# Side-chain edits in a nanobody against a bacterial DUF1905 domain-containing protein

Target sequence: MIDLNYEFEAELWPYYFQTAVEGPAPATPWVFLTMPAEASDEIRFFKKTRTGFGSVKLTITIGATTWKTSGFPSKEHNAFIIPVKKDVRKAEGITLGDRVAVQVHVALDPF

Starting nanobody, numbered sequentially along the chain like the target: DVQLQASGGGSVQAGGSLRLSCVASQNILDFLDMGWYRQVPGSQRERVALIFLEDGRVAGSVEGRFTISRDNAKNSIYLQMNNLKPEDSAVYYCRALSDDVYWGQGTQVTVSS

Predicted starting complex, target first:
Amino acid sequence: MIDLNYEFEAELWPYYFQTAVEGPAPATPWVFLTMPAEASDEIRFFKKTRTGFGSVKLTITIGATTWKTSGFPSKEHNAFIIPVKKDVRKAEGITLGDRVAVQVHVALDPF
Amino acid sequence: DVQLQASGGGSVQAGGSLRLSCVASQNILDFLDMGWYRQVPGSQRERVALIFLEDGRVAGSVEGRFTISRDNAKNSIYLQMNNLKPEDSAVYYCRALSDDVYWGQGTQVTVSS
């Protein structure tokens, strides 16, 4: 088991439908934050040598709230992006554009 | 590599229903999103539905008629198409996004008047 821990600040940003779709935009976007590039590089390195593919399971803490989710690789951000679900946003009183202190724990199975 | 297998197309009368299925060769929890696109000859593929986690959304043109869902245990997403209209006739494609974009082969939907 490889355990990685990160602490950083990140801004909450909106995620919408992909391009080339017409029709009314959703009223509420999905909300994400971006991991720092160095942390993402380290996680990608360990995943590449083991699976070489896909999302990573994370345990995230913002304020008093801790929850499990996935970090998803993003070519655009050159980093993992993390969804911040509505229940967490309500509990912590945070919204789009806020910068928040984030703790991330990643447990990776040995190769 | 990643493979997506779409099925469930066919011919149906206007007002009818069909359910499309897309089975992935890997754990669908590893994708950022999955969805359904459709294409008529001579046009670009257009997005019909997208699902992220448990939050599914459809294009305005099919709102109230189509529903996207997923079954993590079966590594599948579905498109339930109700009250079908002739303008829904197209080839429907399953798409998944991670660090790259993956497409399934199309499944034909034909709706007659």

All structures, and all gains, losses and neutral effects described here, are computed estimates rather than measurements.

## 1. L32I/D55Y

The nanobody's L32, in CDR1, lay against target F32 and F72, while its D55, in CDR2, hydrogen-bonded to target W30. With L32I/D55Y, predicted binding was much weaker than for the starting design. No reliable binding arrangement emerged, so the loss could not be assigned to either edit.

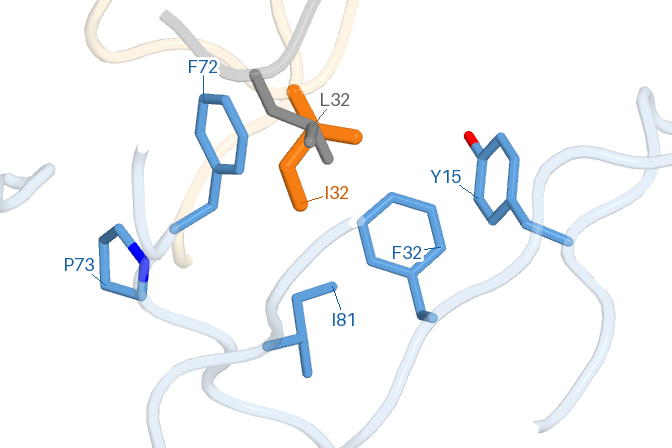
L32I near target Y15, F32 and F72, with the old side chain gray, the new one orange and target residues blue. In every panel, a dashed line is a polar contact in that particular model; some don't hold up in repeat predictions, and the text doesn't count them.

## 2. L29Y/L50P

In CDR1, L29 only grazed target S55 and F72; in CDR2, L50 rested on target F17 and W30. This mutant was far less likely to bind, by the model, and could not be placed with confidence. Proline may have distorted the backbone at position 50.

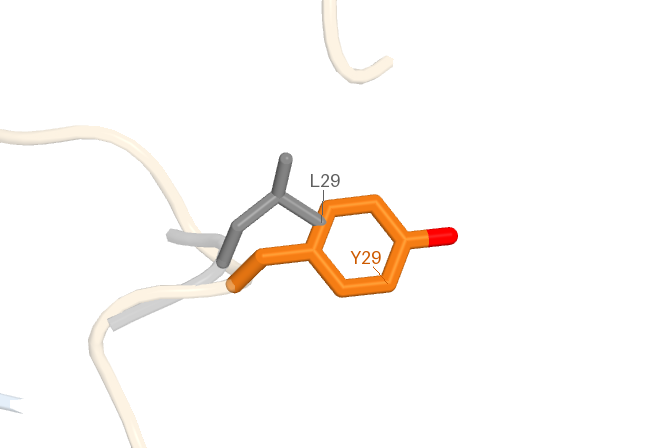
L29Y laid onto the earlier design's pose, with no target residue close enough to be drawn.

## 3. L29F/S98G

L29F was paired with an edit at CDR3's S98, which brushed target F53 and P73. Predicted binding was weaker, and the pose was uncertain. Both old residues made only marginal contacts, which left the loss unexplained.

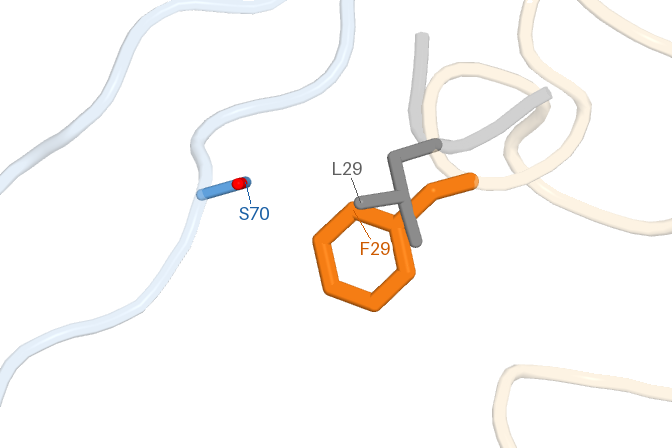
L29F near target S70.

## 4. R57Y

R57, in CDR2, lay on target W30 and hydrogen-bonded to the backbone of target T28. Tyrosine made predicted binding much stronger, and this mutant became the best design so far.

The nanobody shifted, setting Y57 against target P24, A25 and P26, while framework R47 gained backbone hydrogen bonds with target E22 and P24. Aromatic rings pack well against proline, and these contacts probably outweighed the lost hydrogen bonds, including that from the nanobody's D55 to target W30.

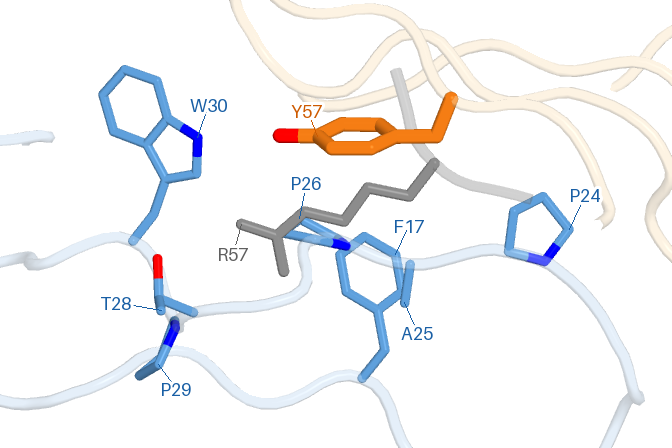
R57Y among target P24, A25, P26, T28 and W30.

## 5. D33M/F52V

In the R57Y design, CDR1's D33 grazed target F17, and CDR2's F52 sat among target Y15, F17, P26, W30 and F32. Predicted binding fell sharply with D33M/F52V, and no dependable pose remained. Removing such a well-surrounded ring was a plausible cause, though the edits were not separated.

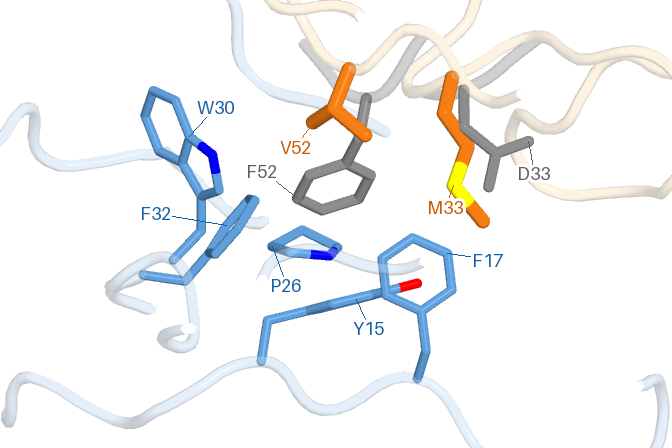
F52V and D33M laid onto the earlier design's pose, near target Y15, F17, W30 and F32.

## 6. L32M/D33M/Y57R

The nanobody's L32 now touched target Y15, F32 and F72, its D33 skimmed target F17, and its Y57 covered the target's P24–P26 loop. The triple mutant was less likely to bind, by the model.

M32 additionally reached target I81, and M33 met target Y15 and W30. However, R57 returned to target T28 and W30, the pose shifted, and R47 lost its hold on target E22–P24. That loss may have masked any benefit from the methionines.

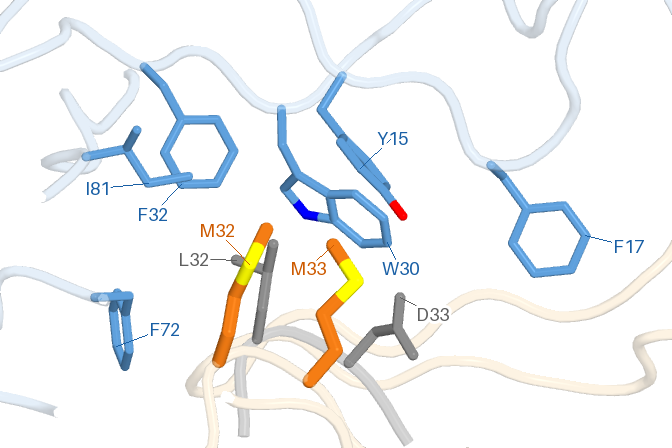
L32M and D33M near target Y15, W30, F32, F72 and I81.

## 7. L32M/L50A/V58L

Besides L32 on its three target aromatics, this mutant altered L50, on target F17, and CDR2's V58, at the edge of target P24. Predicted binding was weaker than for the best design so far. M32 added target I81, A50 still met F17, and L58 remained peripheral, so the contacts offered no clear explanation.

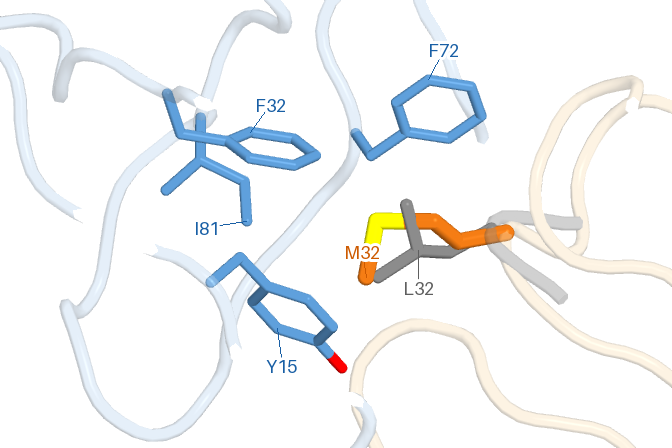
L32M near target Y15, F32, F72 and I81.

## 8. F52V

Here F52, which touched target Y15, F17, P26, W30 and F32, was changed alone. The result was much weaker predicted binding. Valine retained only target W30, suggesting that with L50 and Y57 in place, the nanobody needed a large side chain to fill this space.

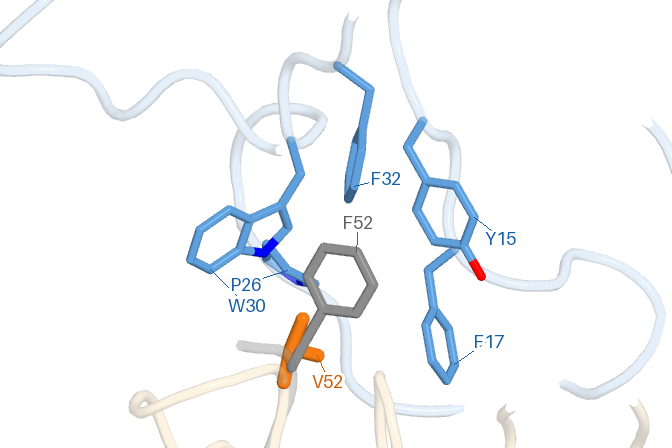
F52V among target Y15, F17, P26, W30 and F32.

## 9. Y57F/L97I/S98G

Y57 lay along target P24–P26, while CDR3's L97 and S98 lightly touched target Y15 and P73, respectively. By the model, this mutant was far less likely to bind. F57 kept both prolines but lost target A25, and I97 made no lasting contact. These small changes did not readily account for so large a drop.

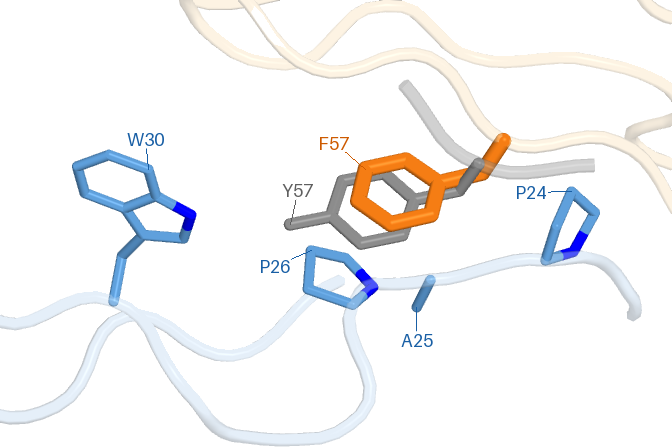
Y57F beside target P24, A25, P26 and W30.

## 10. L32F/S98Y

Aromatic rings replaced L32, on target Y15, F32 and F72, and S98, at the fringe of target P73. Predicted binding weakened.

The nanobody's F32 added target I81, and Y98 hydrogen-bonded to the backbone of target G54. Meanwhile its L53 left target P83, and its D100 lost a salt bridge to target K75. The added bulk may have displaced neighbouring contacts.

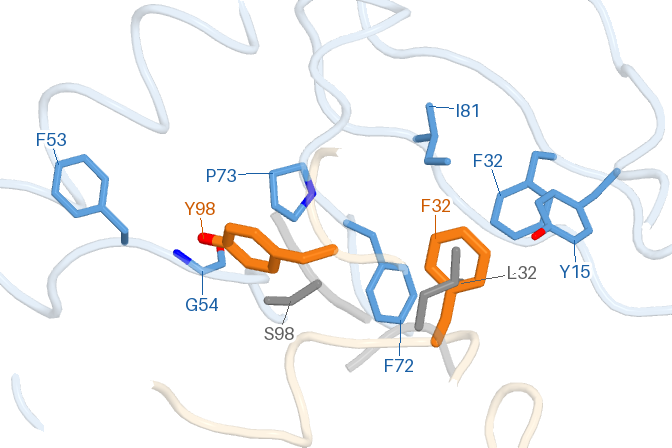
L32F and S98Y near target Y15, F32, G54, F72, P73 and I81.

## 11. Y57R/V58Y

This mutant exchanged Y57, on target P24–P26, and V58, which just reached target P24. Its predicted binding was much weaker. The pose shifted as R57 returned to target T28 and W30, and Y58 found no steady partner. The nanobody apparently gave up packing on the proline-rich loop without gaining enough elsewhere.

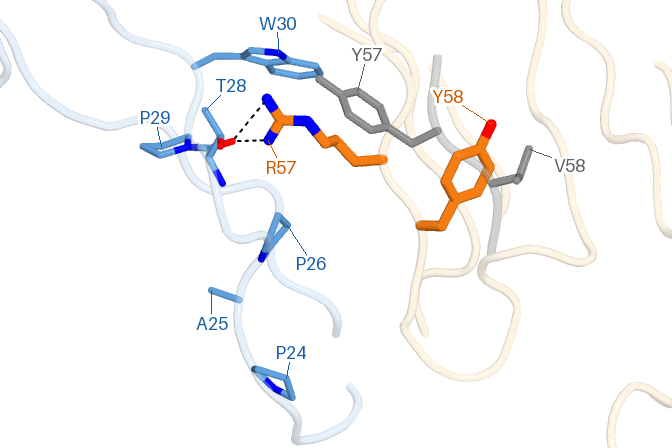
Y57R and V58Y near target P24, P26, T28 and W30.

## 12. L32T/D55S

Small polar residues replaced L32, on target Y15, F32 and F72, and D55, by now only glancing off target W30. The model rated this mutant far less likely to bind. T32 kept only target F72, S55 stayed marginal, and the nanobody's F52 lost target F32. Threonine was probably too short and polar for this aromatic patch.

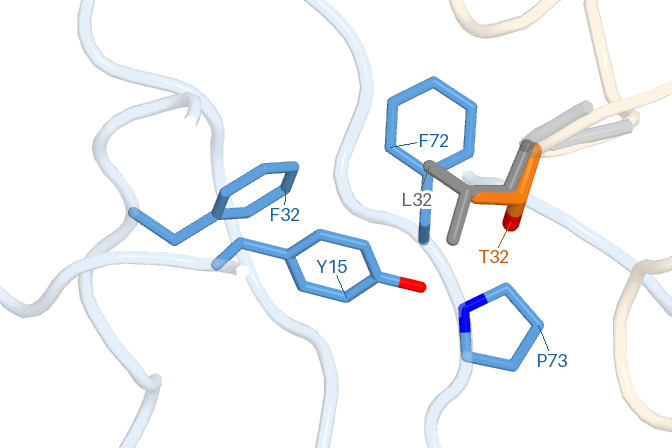
L32T near target Y15, F32, F72 and P73.

## 13. L29S/F52Y/Y57D

L29 sat loosely by target S55 and F72, F52 filled the aromatic patch around target W30, and Y57 rested on target P24–P26. Predicted binding was much weaker, with no trustworthy pose. All three edits added polarity, which may have suited these largely nonpolar surfaces poorly.

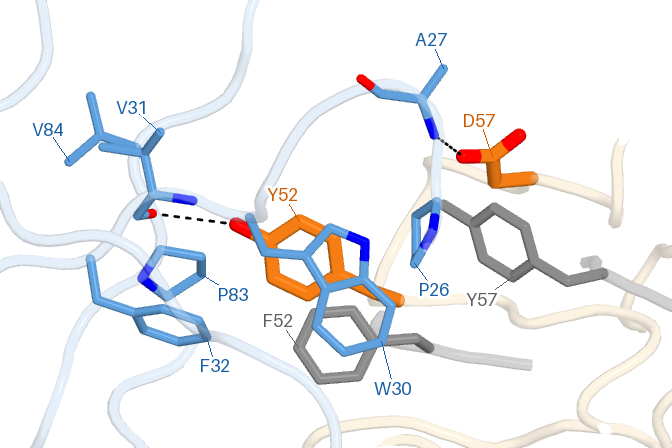
F52Y and Y57D near target P26, W30, F32 and P83.

## 14. F52R/E54Y/D99I

Along with the central F52, this mutant changed CDR2's E54, which had no steady contact, and CDR3's D99, on target F53 and P73. It was much less likely to bind, by the model, and its position was unresolved. Burying a charge among the target's aromatics at nanobody position 52 could have been costly.

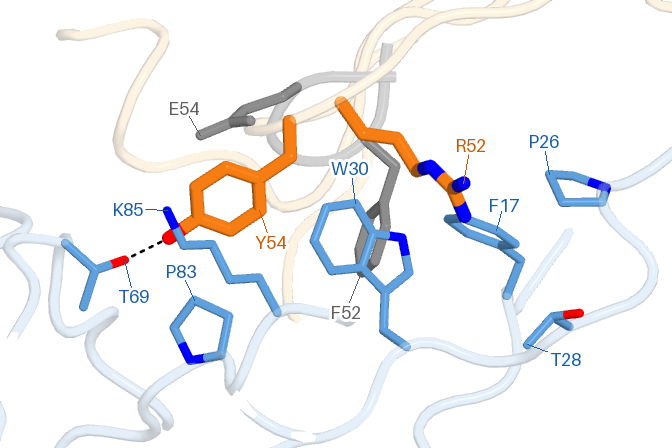
F52R and E54Y near target F17, W30, P83 and K85.

## 15. L50A/F52V/Y57R

Three CDR2 residues changed together: L50 on target F17, F52 in the aromatic patch, and Y57 on target P24–P26. Predicted binding was stronger, and this mutant replaced R57Y as the best design so far.

In a shifted pose, A50 touched target F17 and W30, and V52 met target Y15, W30 and F32. R57 packed against target F17, A27, T28 and W30 and hydrogen-bonded to the backbone of T28 and P29. The nanobody's D55 also gained a backbone hydrogen bond with target W30.

Each edit had previously appeared in a mutant with weaker predicted binding, so the gain seemed to belong to the combination. Smaller residues at 50 and 52 may have let the target's rings settle closer and given arginine a better fit.

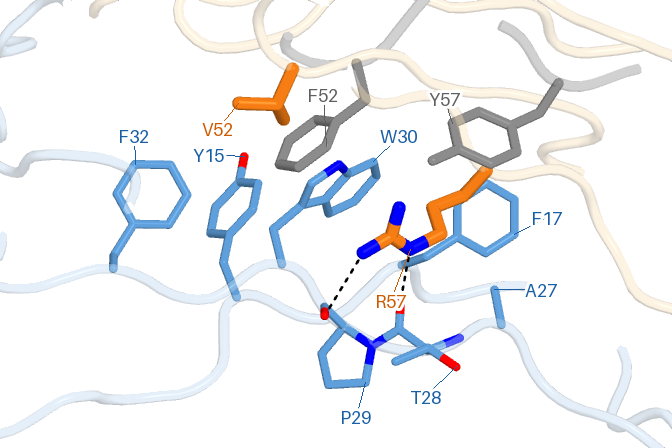
F52V and Y57R among target Y15, F17, T28, P29, W30 and F32.

## 16. L32M/D33M

In the remodelled interface, L32 touched target Y15, F32, F72 and I81, and D33 hydrogen-bonded to target Y15. The double mutant was more likely to bind, by the model, and became the best design so far.

M32 kept the three aromatic contacts, while M33 traded the hydrogen bond for packing on target Y15 and W30. Flexible, sulfur-containing side chains fit well against aromatic rings. Since the same pair had accompanied a loss in mutant 6, its benefit may have depended on A50 and V52.

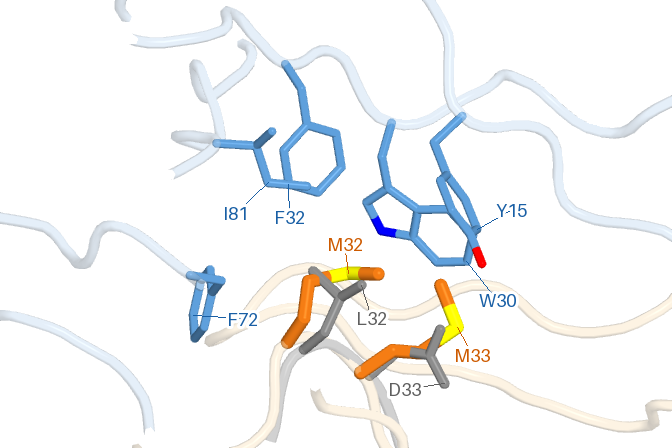
L32M and D33M among target Y15, W30, F32 and F72.

## 17. L97P/S98G

L97 grazed target Y15, and S98 now rested on target F53. With L97P/S98G, predicted binding was weaker. Neither new residue held a contact, the nanobody's D99 left target P73 and K75, and its D100 lost the salt bridge to K75. Proline followed by glycine probably reshaped CDR3.

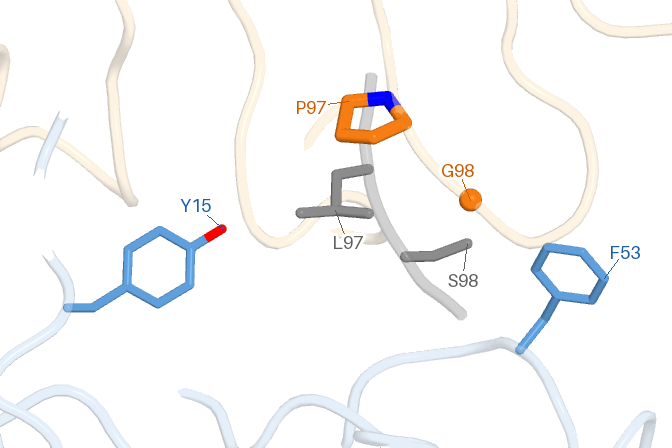
L97P and S98G near target Y15 and F53.

## 18. Q26L/A50D

CDR1's Q26 lay on target F53, and A50 on target F17 and W30. This mutant had much weaker predicted binding. The pose shifted and L26 lost contact. D50 hydrogen-bonded to target W30, but both it and R57 lost target F17. One hydrogen bond was probably poor compensation for placing a carboxylate among aromatic rings.

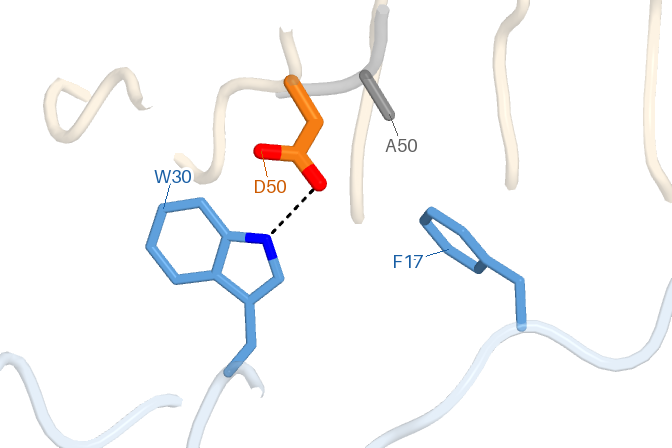
A50D beside target F17 and W30.

## 19. E54D/L97E/S98G

E54 had no steady partner, L97 skimmed target Y15, and S98 lay on target F53. Predicted binding was essentially unchanged, and the edits were not kept.

D54 stayed clear of the target, while E97 and G98 made only glancing contacts. D99 and D100 again lost target K75, this time without evident cost. The drop in mutant 17 therefore more likely arose from proline than from glycine or the missing salt bridge.

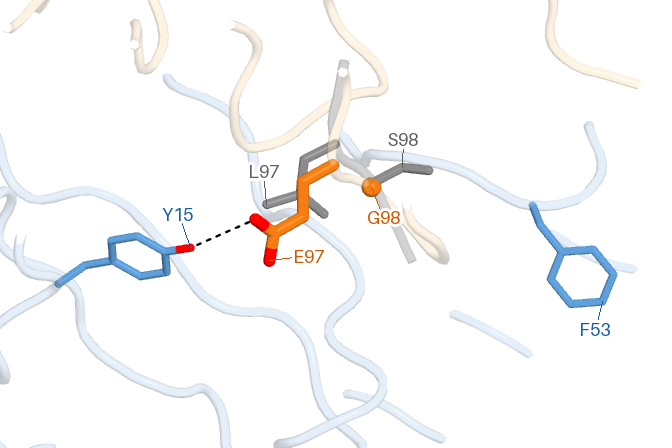
L97E and S98G near target Y15 and F53.

## What the target asks of a binder

The best design overall was mutant 16, which differed from the start by L32M/D33M/L50A/F52V. Its modelled interface was confident, and its predicted binding was much stronger than that of the starting nanobody.

Final sequence: DVQLQASGGGSVQAGGSLRLSCVASQNILDFMMMGWYRQVPGSQRERVAAIVLEDGRVAGSVEGRFTISRDNAKNSIYLQMNNLKPEDSAVYYCRALSDDVYWGQGTQVTVSS

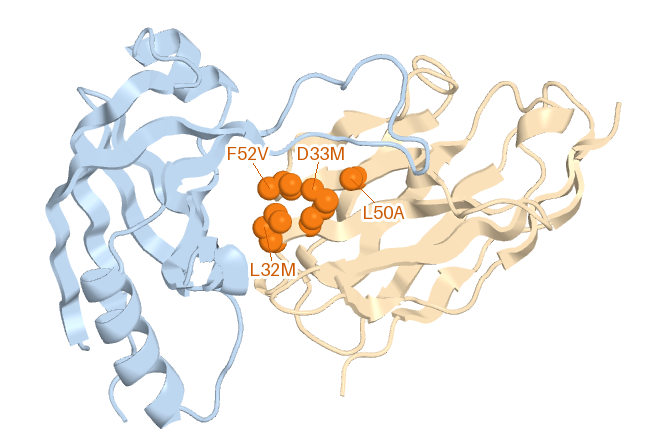
The final complex, with the target pale blue, the nanobody pale orange and side chains that differ from the start as orange spheres.

The predictions favored nonpolar packing on the target's aromatic surface of Y15, F17, W30, F32 and F72. Methionines at nanobody positions 32 and 33 covered much of it. CDR2 worked as a unit: either L50 and F52 with Y57 on the target's proline-rich loop or, better, the smaller A50 and V52 with R57 hydrogen-bonded to the backbone of target T28 and P29. Partial exchanges between these sets fared worse.

Around that core, the nanobody's L53 packed on target F72 and P83, its D55 on target W30, and its D30 hydrogen-bonded to target S55. Positions 54, 97 and 98 tolerated some change, and the salt bridge to target K75 appeared dispensable.

The predictions disfavored mutants carrying a charge at nanobody position 50 or 52, threonine at 32, proline at 50 or 97, or a replacement for L29, although each of these was tested only alongside other edits. They favored side chains that fitted their neighbours over ones that merely added contacts.